The target is a phosphopantetheine-binding protein from Actinomycetes: MATPVAIDDWLTTKIAGYLSMPPDHVDRDRSLADYGLGSVHAMTLCGEIEDAFGVEVESTLAWDYPTVNALSEYLGALAASEV

The starting design is a 66-residue minibinder: SDEEERLKTIQKLIIIPQAIRELEGGDDEKSRRLKRILIDYAPRLLRRLRRRERRRRRRRRRRRRQ

This is the structural model for those sequences.
Amino acid sequence: MATPVAIDDWLTTKIAGYLSMPPDHVDRDRSLADYGLGSVHAMTLCGEIEDAFGVEVESTLAWDYPTVNALSEYLGALAASEV
Amino acid sequence: SDEEERLKTIQKLIIIPQAIRELEGGDDEKSRRLKRILIDYAPRLLRRLRRRERRRRRRRRRRRRQ
Repeated sequence: MATPVAIDDWLTTKIAGYLSMPPDHVDRDRSLADYGLGSVHAMTLCGEIEDAFGVEVESTLAWDYPTVNALSEYLGALAASEV
Repeated sequence: SDEEERLKTIQKLIIIPQAIRELEGGDDEKSRRLKRILIDYAPRLLRRLRRRERRRRRRRRRRRRQ
């Protein structure tokens, strides 16, 4: 079962990969749009999240929860209320 | 609602081919990796739509039997 800290780290690694930067350089409270994360990355992230955590998320996820910390909190809550 | 969730899934299935076409312009390894993720995502979304349709049919059949 994924913990909130594990989700935060997982997301950071994925987003850093999309942006071709080290995970340590990702500010987890900075807006993902400010990093230039676009609709291609957002759709890819949705697919990876649903595959990894077994949840369903909306395509607007990265705009609804626009930071790593906000998104990880949402996914933690969503996974805890599973099925 | 079930209809809203169906429409959201359909929306993703419309967007995914556009995203794949944008990635076709790139020959780098990152673009190919993202494209593969999207290609694998589309069939999962189609299965989700079919599962919801089967559940709707089963609910209607149970109601008629009762």

Two binder helices lie across a mostly helical site. Target residues Val40, Met43 and Thr44 form its middle, with Gly17 and Tyr18 on one side and the acidic Glu48, Glu50, Asp51, Glu56 and Glu58 toward the other. All structures and binding outcomes here are computed, not measured. Each trial mutates the parent sequence, meaning the best binder so far.

Would Lys8 to Thr with Arg44 to Asn be a step backward for this binder? Lys8 forms a salt bridge with target Glu58, while Arg44 hydrogen-bonds to the target backbone at Gly47 and rests against Asp51.

Yes, predicted binding worsens, and the parent sequence stays. The variant has no reliable placement on the target. Losing the salt bridge may contribute, but the two mutations cannot be judged separately.

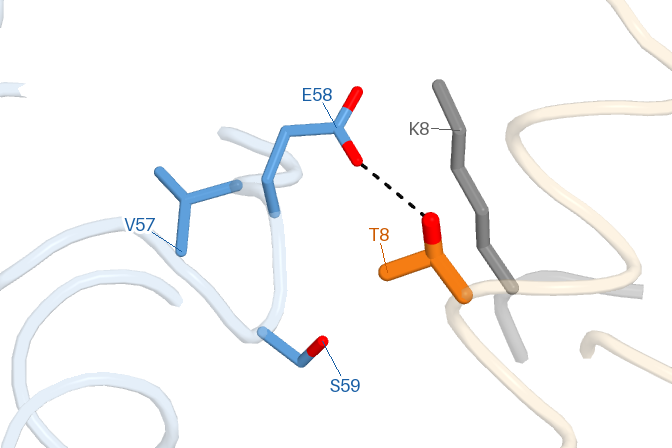
Lys8 to Thr, with the old side chain gray, the new one orange, and target Val57, Glu58 and Ser59 blue. In every panel, a dashed line is a polar contact in that particular model; the discussion ignores those that don't recur across predictions.

How does Ile15 to Asp with Tyr41 to Phe alter the way the binder recognises the target? Both old residues touch target Met43. Tyr41 also lies against target Cys46, Gly47 and Glu50, hydrogen-bonding to the last.

Predicted recognition worsens sharply, leaving no dependable binding geometry, and the pair is dropped. Asp puts a charge beside a nonpolar methionine, and Phe lacks the hydrogen-bonding hydroxyl. Either could be costly.

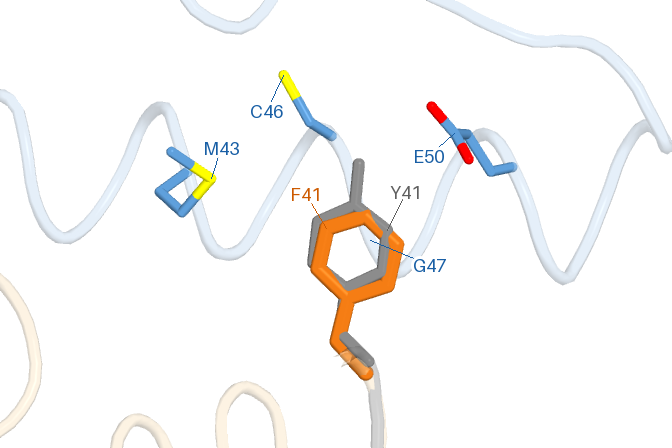
Tyr41 to Phe beside target Met43, Cys46, Gly47 and Glu50.

Would swapping the parent sequence for a variant with Glu22 to Ile and Arg33 to Lys improve our hit? Glu22 leans on target Val40, while Arg33 has no consistent partner on the target.

No, it is a large predicted setback, and the parent stands. The modelled complex becomes uncertain, and the old contacts do not explain so large a loss.

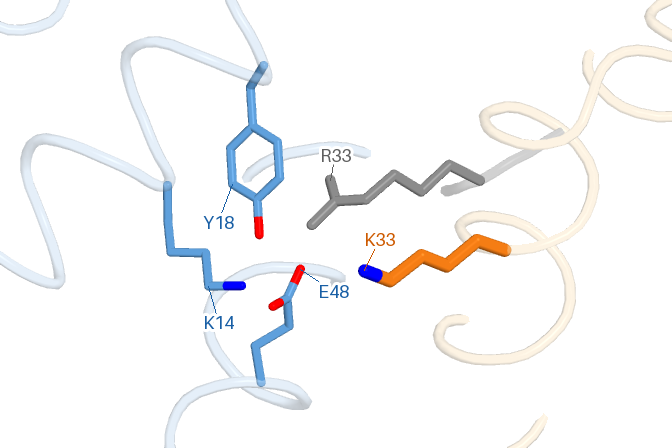
Arg33 to Lys with target Lys14, Tyr18 and Glu48.

Would Leu34 to Met, in the second helix, be a step backward? Leu34 sits against target Tyr18 and Thr44.

No, it is a predicted step forward, and Met34 enters the parent sequence. It keeps both contacts and also reaches target His41. The longer, more flexible side chain probably fits this surface better while remaining nonpolar.

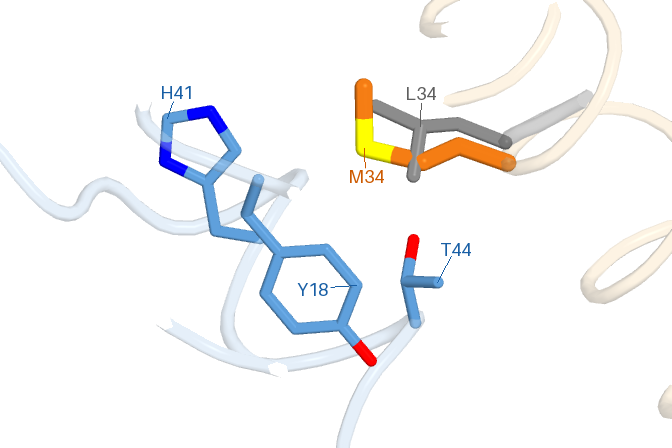
Leu34 to Met among target Tyr18, His41 and Thr44.

How do Asp2 to Pro and Lys30 to Gln alter recognition? Asp2 makes no lasting target contact. Lys30 touches target Tyr18 and hydrogen-bonds to its backbone and to target Ser20.

Modelled recognition improves, and both mutations are carried forward. Gln30 lies against target Gly17, while binder Arg33 now sits near the similarly charged target Lys14. These contacts offer no clear explanation. Proline often suits the start of a helix, so either mutation could be responsible.

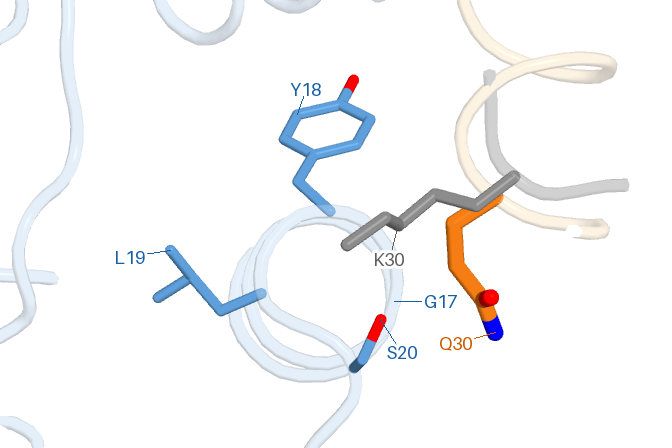
Lys30 to Gln near target Gly17, Tyr18, Leu19 and Ser20.

Would adopting Ile15 to Leu and Pro17 to Ala improve our hit? Both lie in the first helix, where Ile15 meets target Met43 and Pro17 has no regular target contact.

Yes, an improvement is predicted, and this becomes the parent sequence. Leu15 still meets Met43, Ala17 stays off the target, and binder Lys12 loses its contact with target Ser59. The gain may come from a steadier helix, since both new residues favor helices more than those they replace.

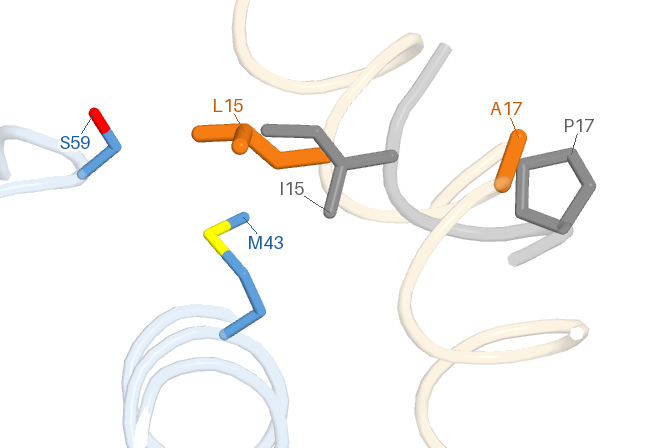
Ile15 to Leu and Pro17 to Ala, with target Met43 and Ser59.

Would Ile16 to Tyr with Arg52 to Met set the binder back? Ile16 touches target Met43, and Arg52 forms a salt bridge with Glu56 in a target loop.

Yes, predicted binding is far worse, with no trustworthy arrangement of the complex, so neither is kept. The tyrosine ring may crowd the interface, and methionine cannot replace the charge pairing.

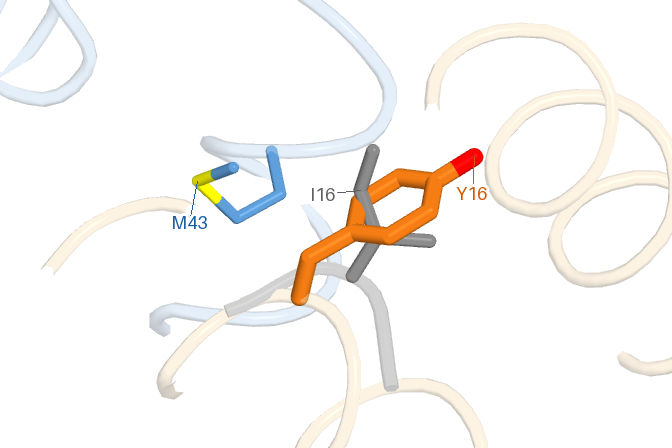
Ile16 to Tyr next to target Met43.

What do Lys12 to Arg and Arg48 to Asp do to recognition? Lys12 touches target Met43, pairs with Glu50 and hydrogen-bonds to the backbone of Val57. Arg48 forms salt bridges with target Glu50 and Glu56.

Computed recognition deteriorates greatly, and the parent is retained. The binder's position is unresolved, but Asp48 would plausibly repel the glutamates that arginine attracts. The bulkier Arg12 may also fit poorly.

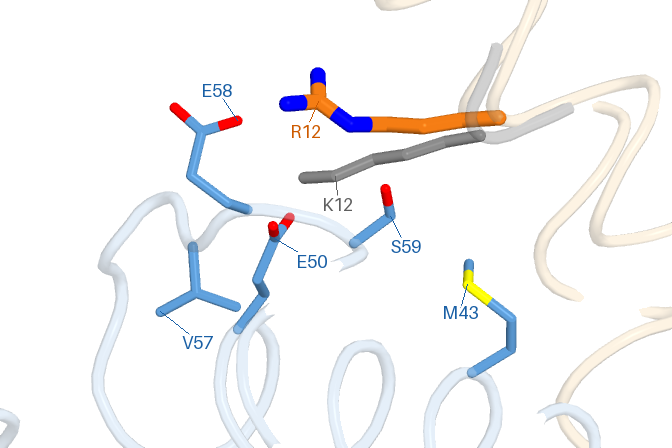
Lys12 to Arg, laid onto the earlier design's pose, with target Met43, Glu50 and Val57.

Would trading the parent sequence for the Tyr41 to Leu variant improve our hit? Tyr41 covers target Cys46, Gly47 and Glu50 and hydrogen-bonds to that glutamate.

No, the prediction is a severe setback without a convincing bound structure, so Tyr41 stays. This lone mutation shows that the position matters. Leucine probably fails because it offers neither a flat ring to lie over the glycine nor a hydroxyl for the glutamate.

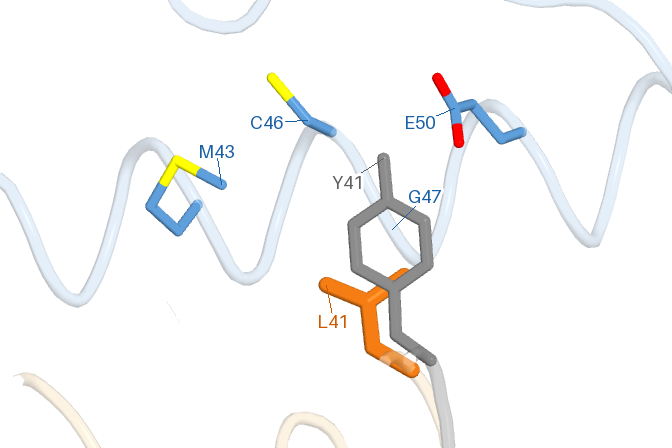
Tyr41 to Leu facing target Met43, Cys46, Gly47 and Glu50.

Would Leu46 to Ile with Leu49 to Gln be a step backward? Both leucines are in the second helix, and neither consistently touches the target.

No, the computed result is a step forward, and both join the parent sequence. The new residues also stay off the target, but binder Glu5 is no longer close to target Glu56. Reduced repulsion might help, although no direct contact explains the gain.

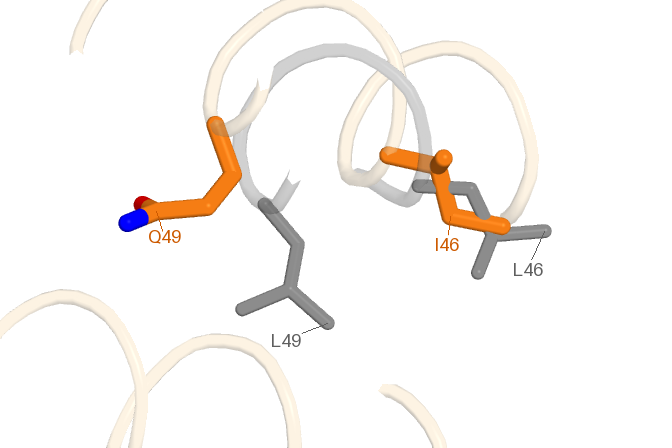
Leu46 to Ile and Leu49 to Gln, with no target residue near enough to draw.

How does Arg48 to Tyr with Arg52 to Gln change recognition? Both arginines form salt bridges with target Glu56, and Arg48 also pairs with target Glu50.

Recognition is predicted to worsen, so the arginines remain. Tyr48 only grazes Glu56, Gln52 finds no stable partner, and binder Glu5 is again near Glu56. The likely cost is the loss of positive charge opposite this acidic patch.

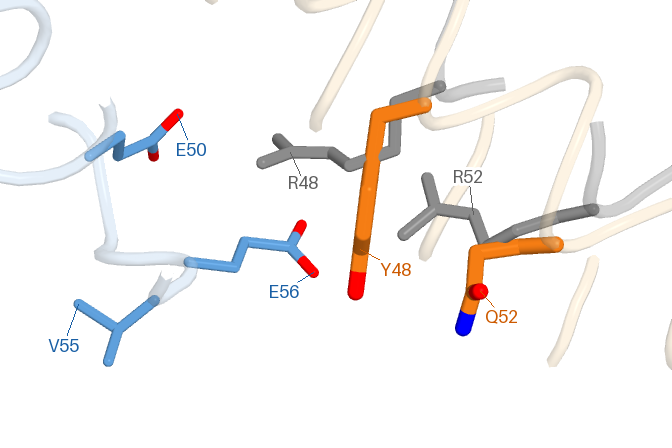
Arg48 to Tyr and Arg52 to Gln opposite target Glu50, Val55 and Glu56.

Would a variant with Glu22 to Gln and Gln30 to Arg make a better hit? Glu22 touches target Val40. Gln30 rests on target Gly17 and Tyr18, hydrogen-bonding to the Gly17 backbone.

No, it is predicted to be a lateral change, and the parent stays. Gln22 keeps the Val40 contact, while Arg30 touches Tyr18 and hydrogen-bonds to its backbone and to target Ser20. One set of polar contacts appears to substitute for another.

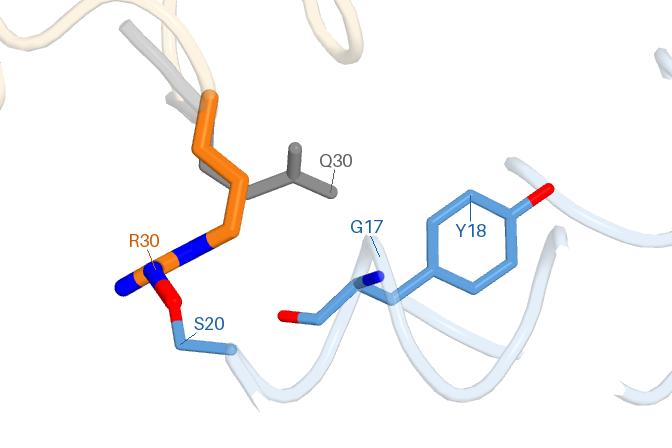
Gln30 to Arg beside target Gly17, Tyr18 and Ser20.

Would the binder lose ground with Gln30 to Phe and Ile37 to Glu? Gln30 has its backbone hydrogen bond to target Gly17 and touches Tyr18, while Ile37 lies against target Thr44 and Glu48.

Yes, expected binding falls steeply, and both are discarded. No clear docking emerges. A phenylalanine side chain cannot make the hydrogen bond, and Glu37 would face the target's negative Glu48, so both may contribute.

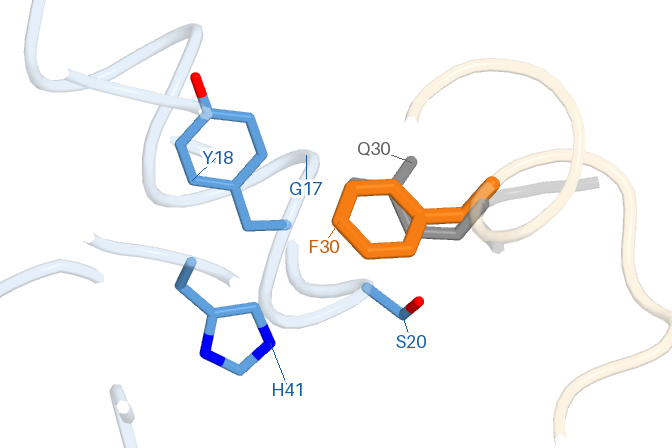
Gln30 to Phe, laid onto the earlier design's pose, with target Gly17, Tyr18, Ser20 and His41.

How is recognition affected by Ala19 to Leu with Leu38 to Trp? Ala19 meets target Val40, and Leu38 meets target Met43 and Thr44, in the middle of the site.

Modelled recognition becomes much worse, and the parent is kept. The binder cannot be placed with confidence. Both mutations add bulk where the proteins already meet closely, which suggests overcrowding by one or both.

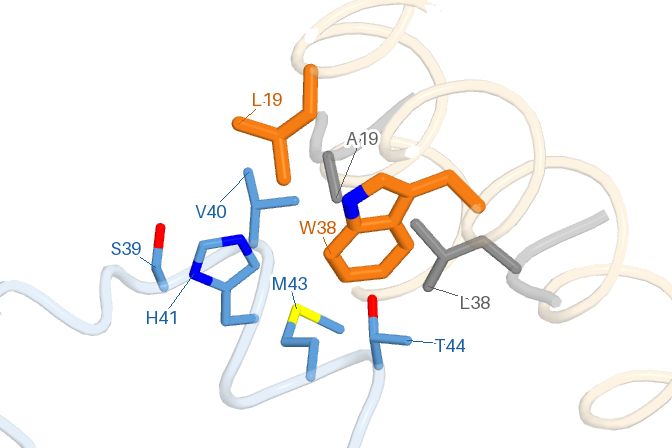
Leu38 to Trp and Ala19 to Leu against target Val40, Met43 and Thr44.

Would switching to Lys12 to Asn with Arg44 to Val improve our hit? Lys12 engages target Met43, Glu50 and the Val57 backbone, while Arg44 engages target Asp51 and the Gly47 backbone.

No, it is a predicted setback and is not adopted. Asn12 touches Met43 and hydrogen-bonds to target Ser59, but the Glu50 salt bridge is gone, and Val44 merely brushes Glu50. Binder Tyr41 gains contact with Met43, while binder Lys8 stops resting against target Glu58. Weaker charge pairing is a plausible cause.

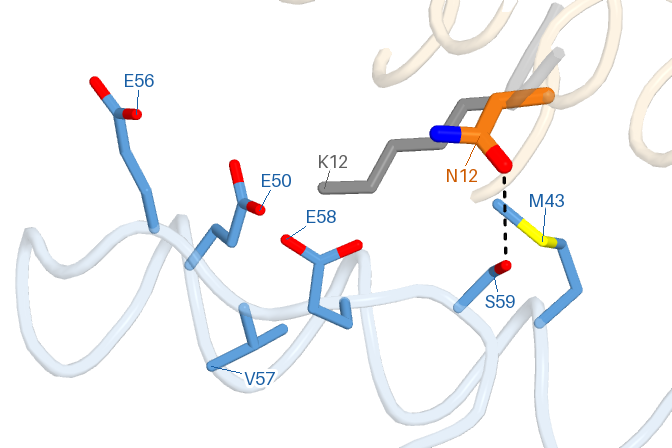
Lys12 to Asn with target Met43, Glu50, Val57 and Ser59.

Would Leu23 to Tyr with Tyr41 to Asn be a step backward? Leu23 touches target Val40, and Tyr41 spans target Cys46, Gly47 and Glu50.

Yes, predicted binding worsens greatly, the bound arrangement is uncertain, and the parent stands. Asparagine can hydrogen-bond but is probably too short to stand in for tyrosine. The larger residue at position 23 may add to the damage.

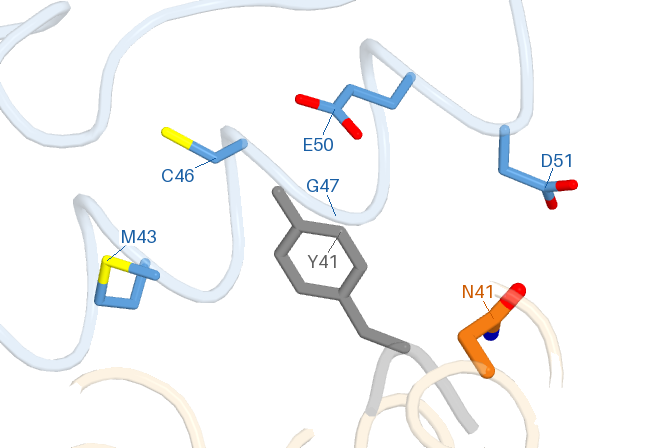
Tyr41 to Asn, laid onto the earlier design's pose, with target Cys46, Gly47 and Glu50.

How do Ile37 to Asn and Arg44 to Lys alter recognition? Ile37 sits on target Thr44 and Glu48, while Arg44 hydrogen-bonds to the target's Gly47 backbone and touches Asp51.

Computed recognition worsens, so neither is carried forward. Lys44 makes a salt bridge with Asp51, but Asn37 scarcely reaches Thr44 and Glu48, and binder Met34 loses target Tyr18. Looser nonpolar packing may outweigh the new charge pair.

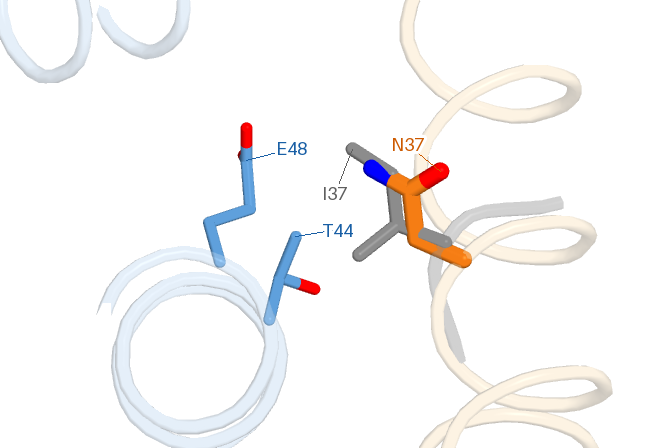
Ile37 to Asn beside target Thr44 and Glu48.

Would replacing the parent sequence with a variant carrying Gln30 to Ser and Arg44 to Glu improve our hit? Gln30 contacts target Gly17 and Tyr18, and Arg44 contacts target Gly47 and Asp51.

No, the prediction is a sideways move, and the parent is unchanged. Ser30 hydrogen-bonds to the backbones of Gly17 and Tyr18, while Glu44 has no persistent target contact. The contacts of Arg44 therefore seem dispensable, unless Ser30 compensates for them.

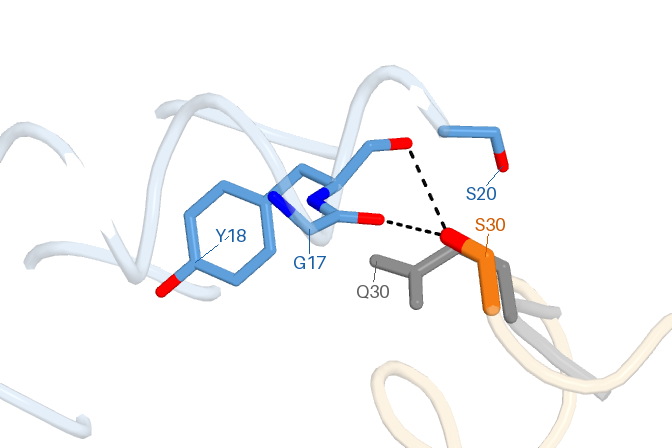
Gln30 to Ser near target Gly17, Tyr18 and Ser20.

The best design overall comes from the tenth trial and carries Asp2 to Pro, Ile15 to Leu, Pro17 to Ala, Lys30 to Gln, Leu34 to Met, Leu46 to Ile and Leu49 to Gln. Its interface is modelled with confidence, and its predicted binding is far better than that of the starting design.

Its sequence is: SPEEERLKTIQKLILIAQAIRELEGGDDEQSRRMKRILIDYAPRLIRRQRRRERRRRRRRRRRRRQ

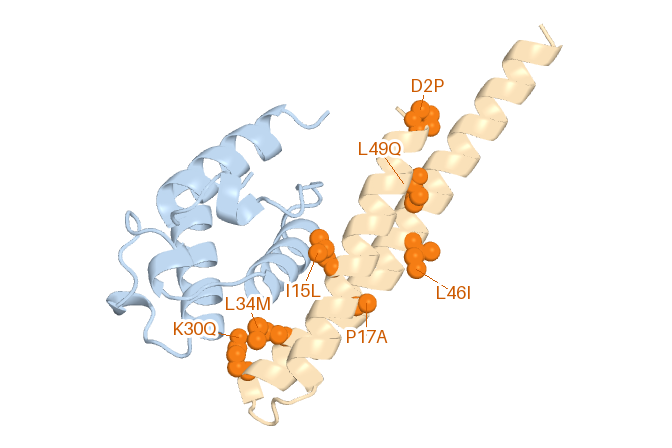
The final complex, with the target pale blue, the binder pale orange, and side chains that differ from the start as orange spheres.

Against this target, the predictions favor a nonpolar center of modest bulk. Binder Leu15 and Leu38 meet target Met43, binder Ala19 and Leu23 meet target Val40, and binder Ile37 meets target Thr44. Two preferences rest on single mutations: methionine over leucine at position 34, where it reaches target His41, and tyrosine over leucine at position 41, where it covers target Gly47 and hydrogen-bonds to Glu50.

Beside this center, they favor positive side chains at binder positions 8, 12, 48 and 52, facing target Glu50, Glu56 and Glu58, although this evidence comes from paired mutations. Binder position 30 appears to accept several polar residues that can bond to the target backbone, and position 44 need not always be positive. Changes away from the interface, including ones that may steady a helix, can also accompany gains.

The predictions argue against replacing binder Tyr41 or removing the positive charges opposite the acidic patch. With less certainty about each individual position, they also disfavor acidic residues at 15, 37 and 48, a small polar residue at 37, and added bulk at 16, 19, 23 and 38.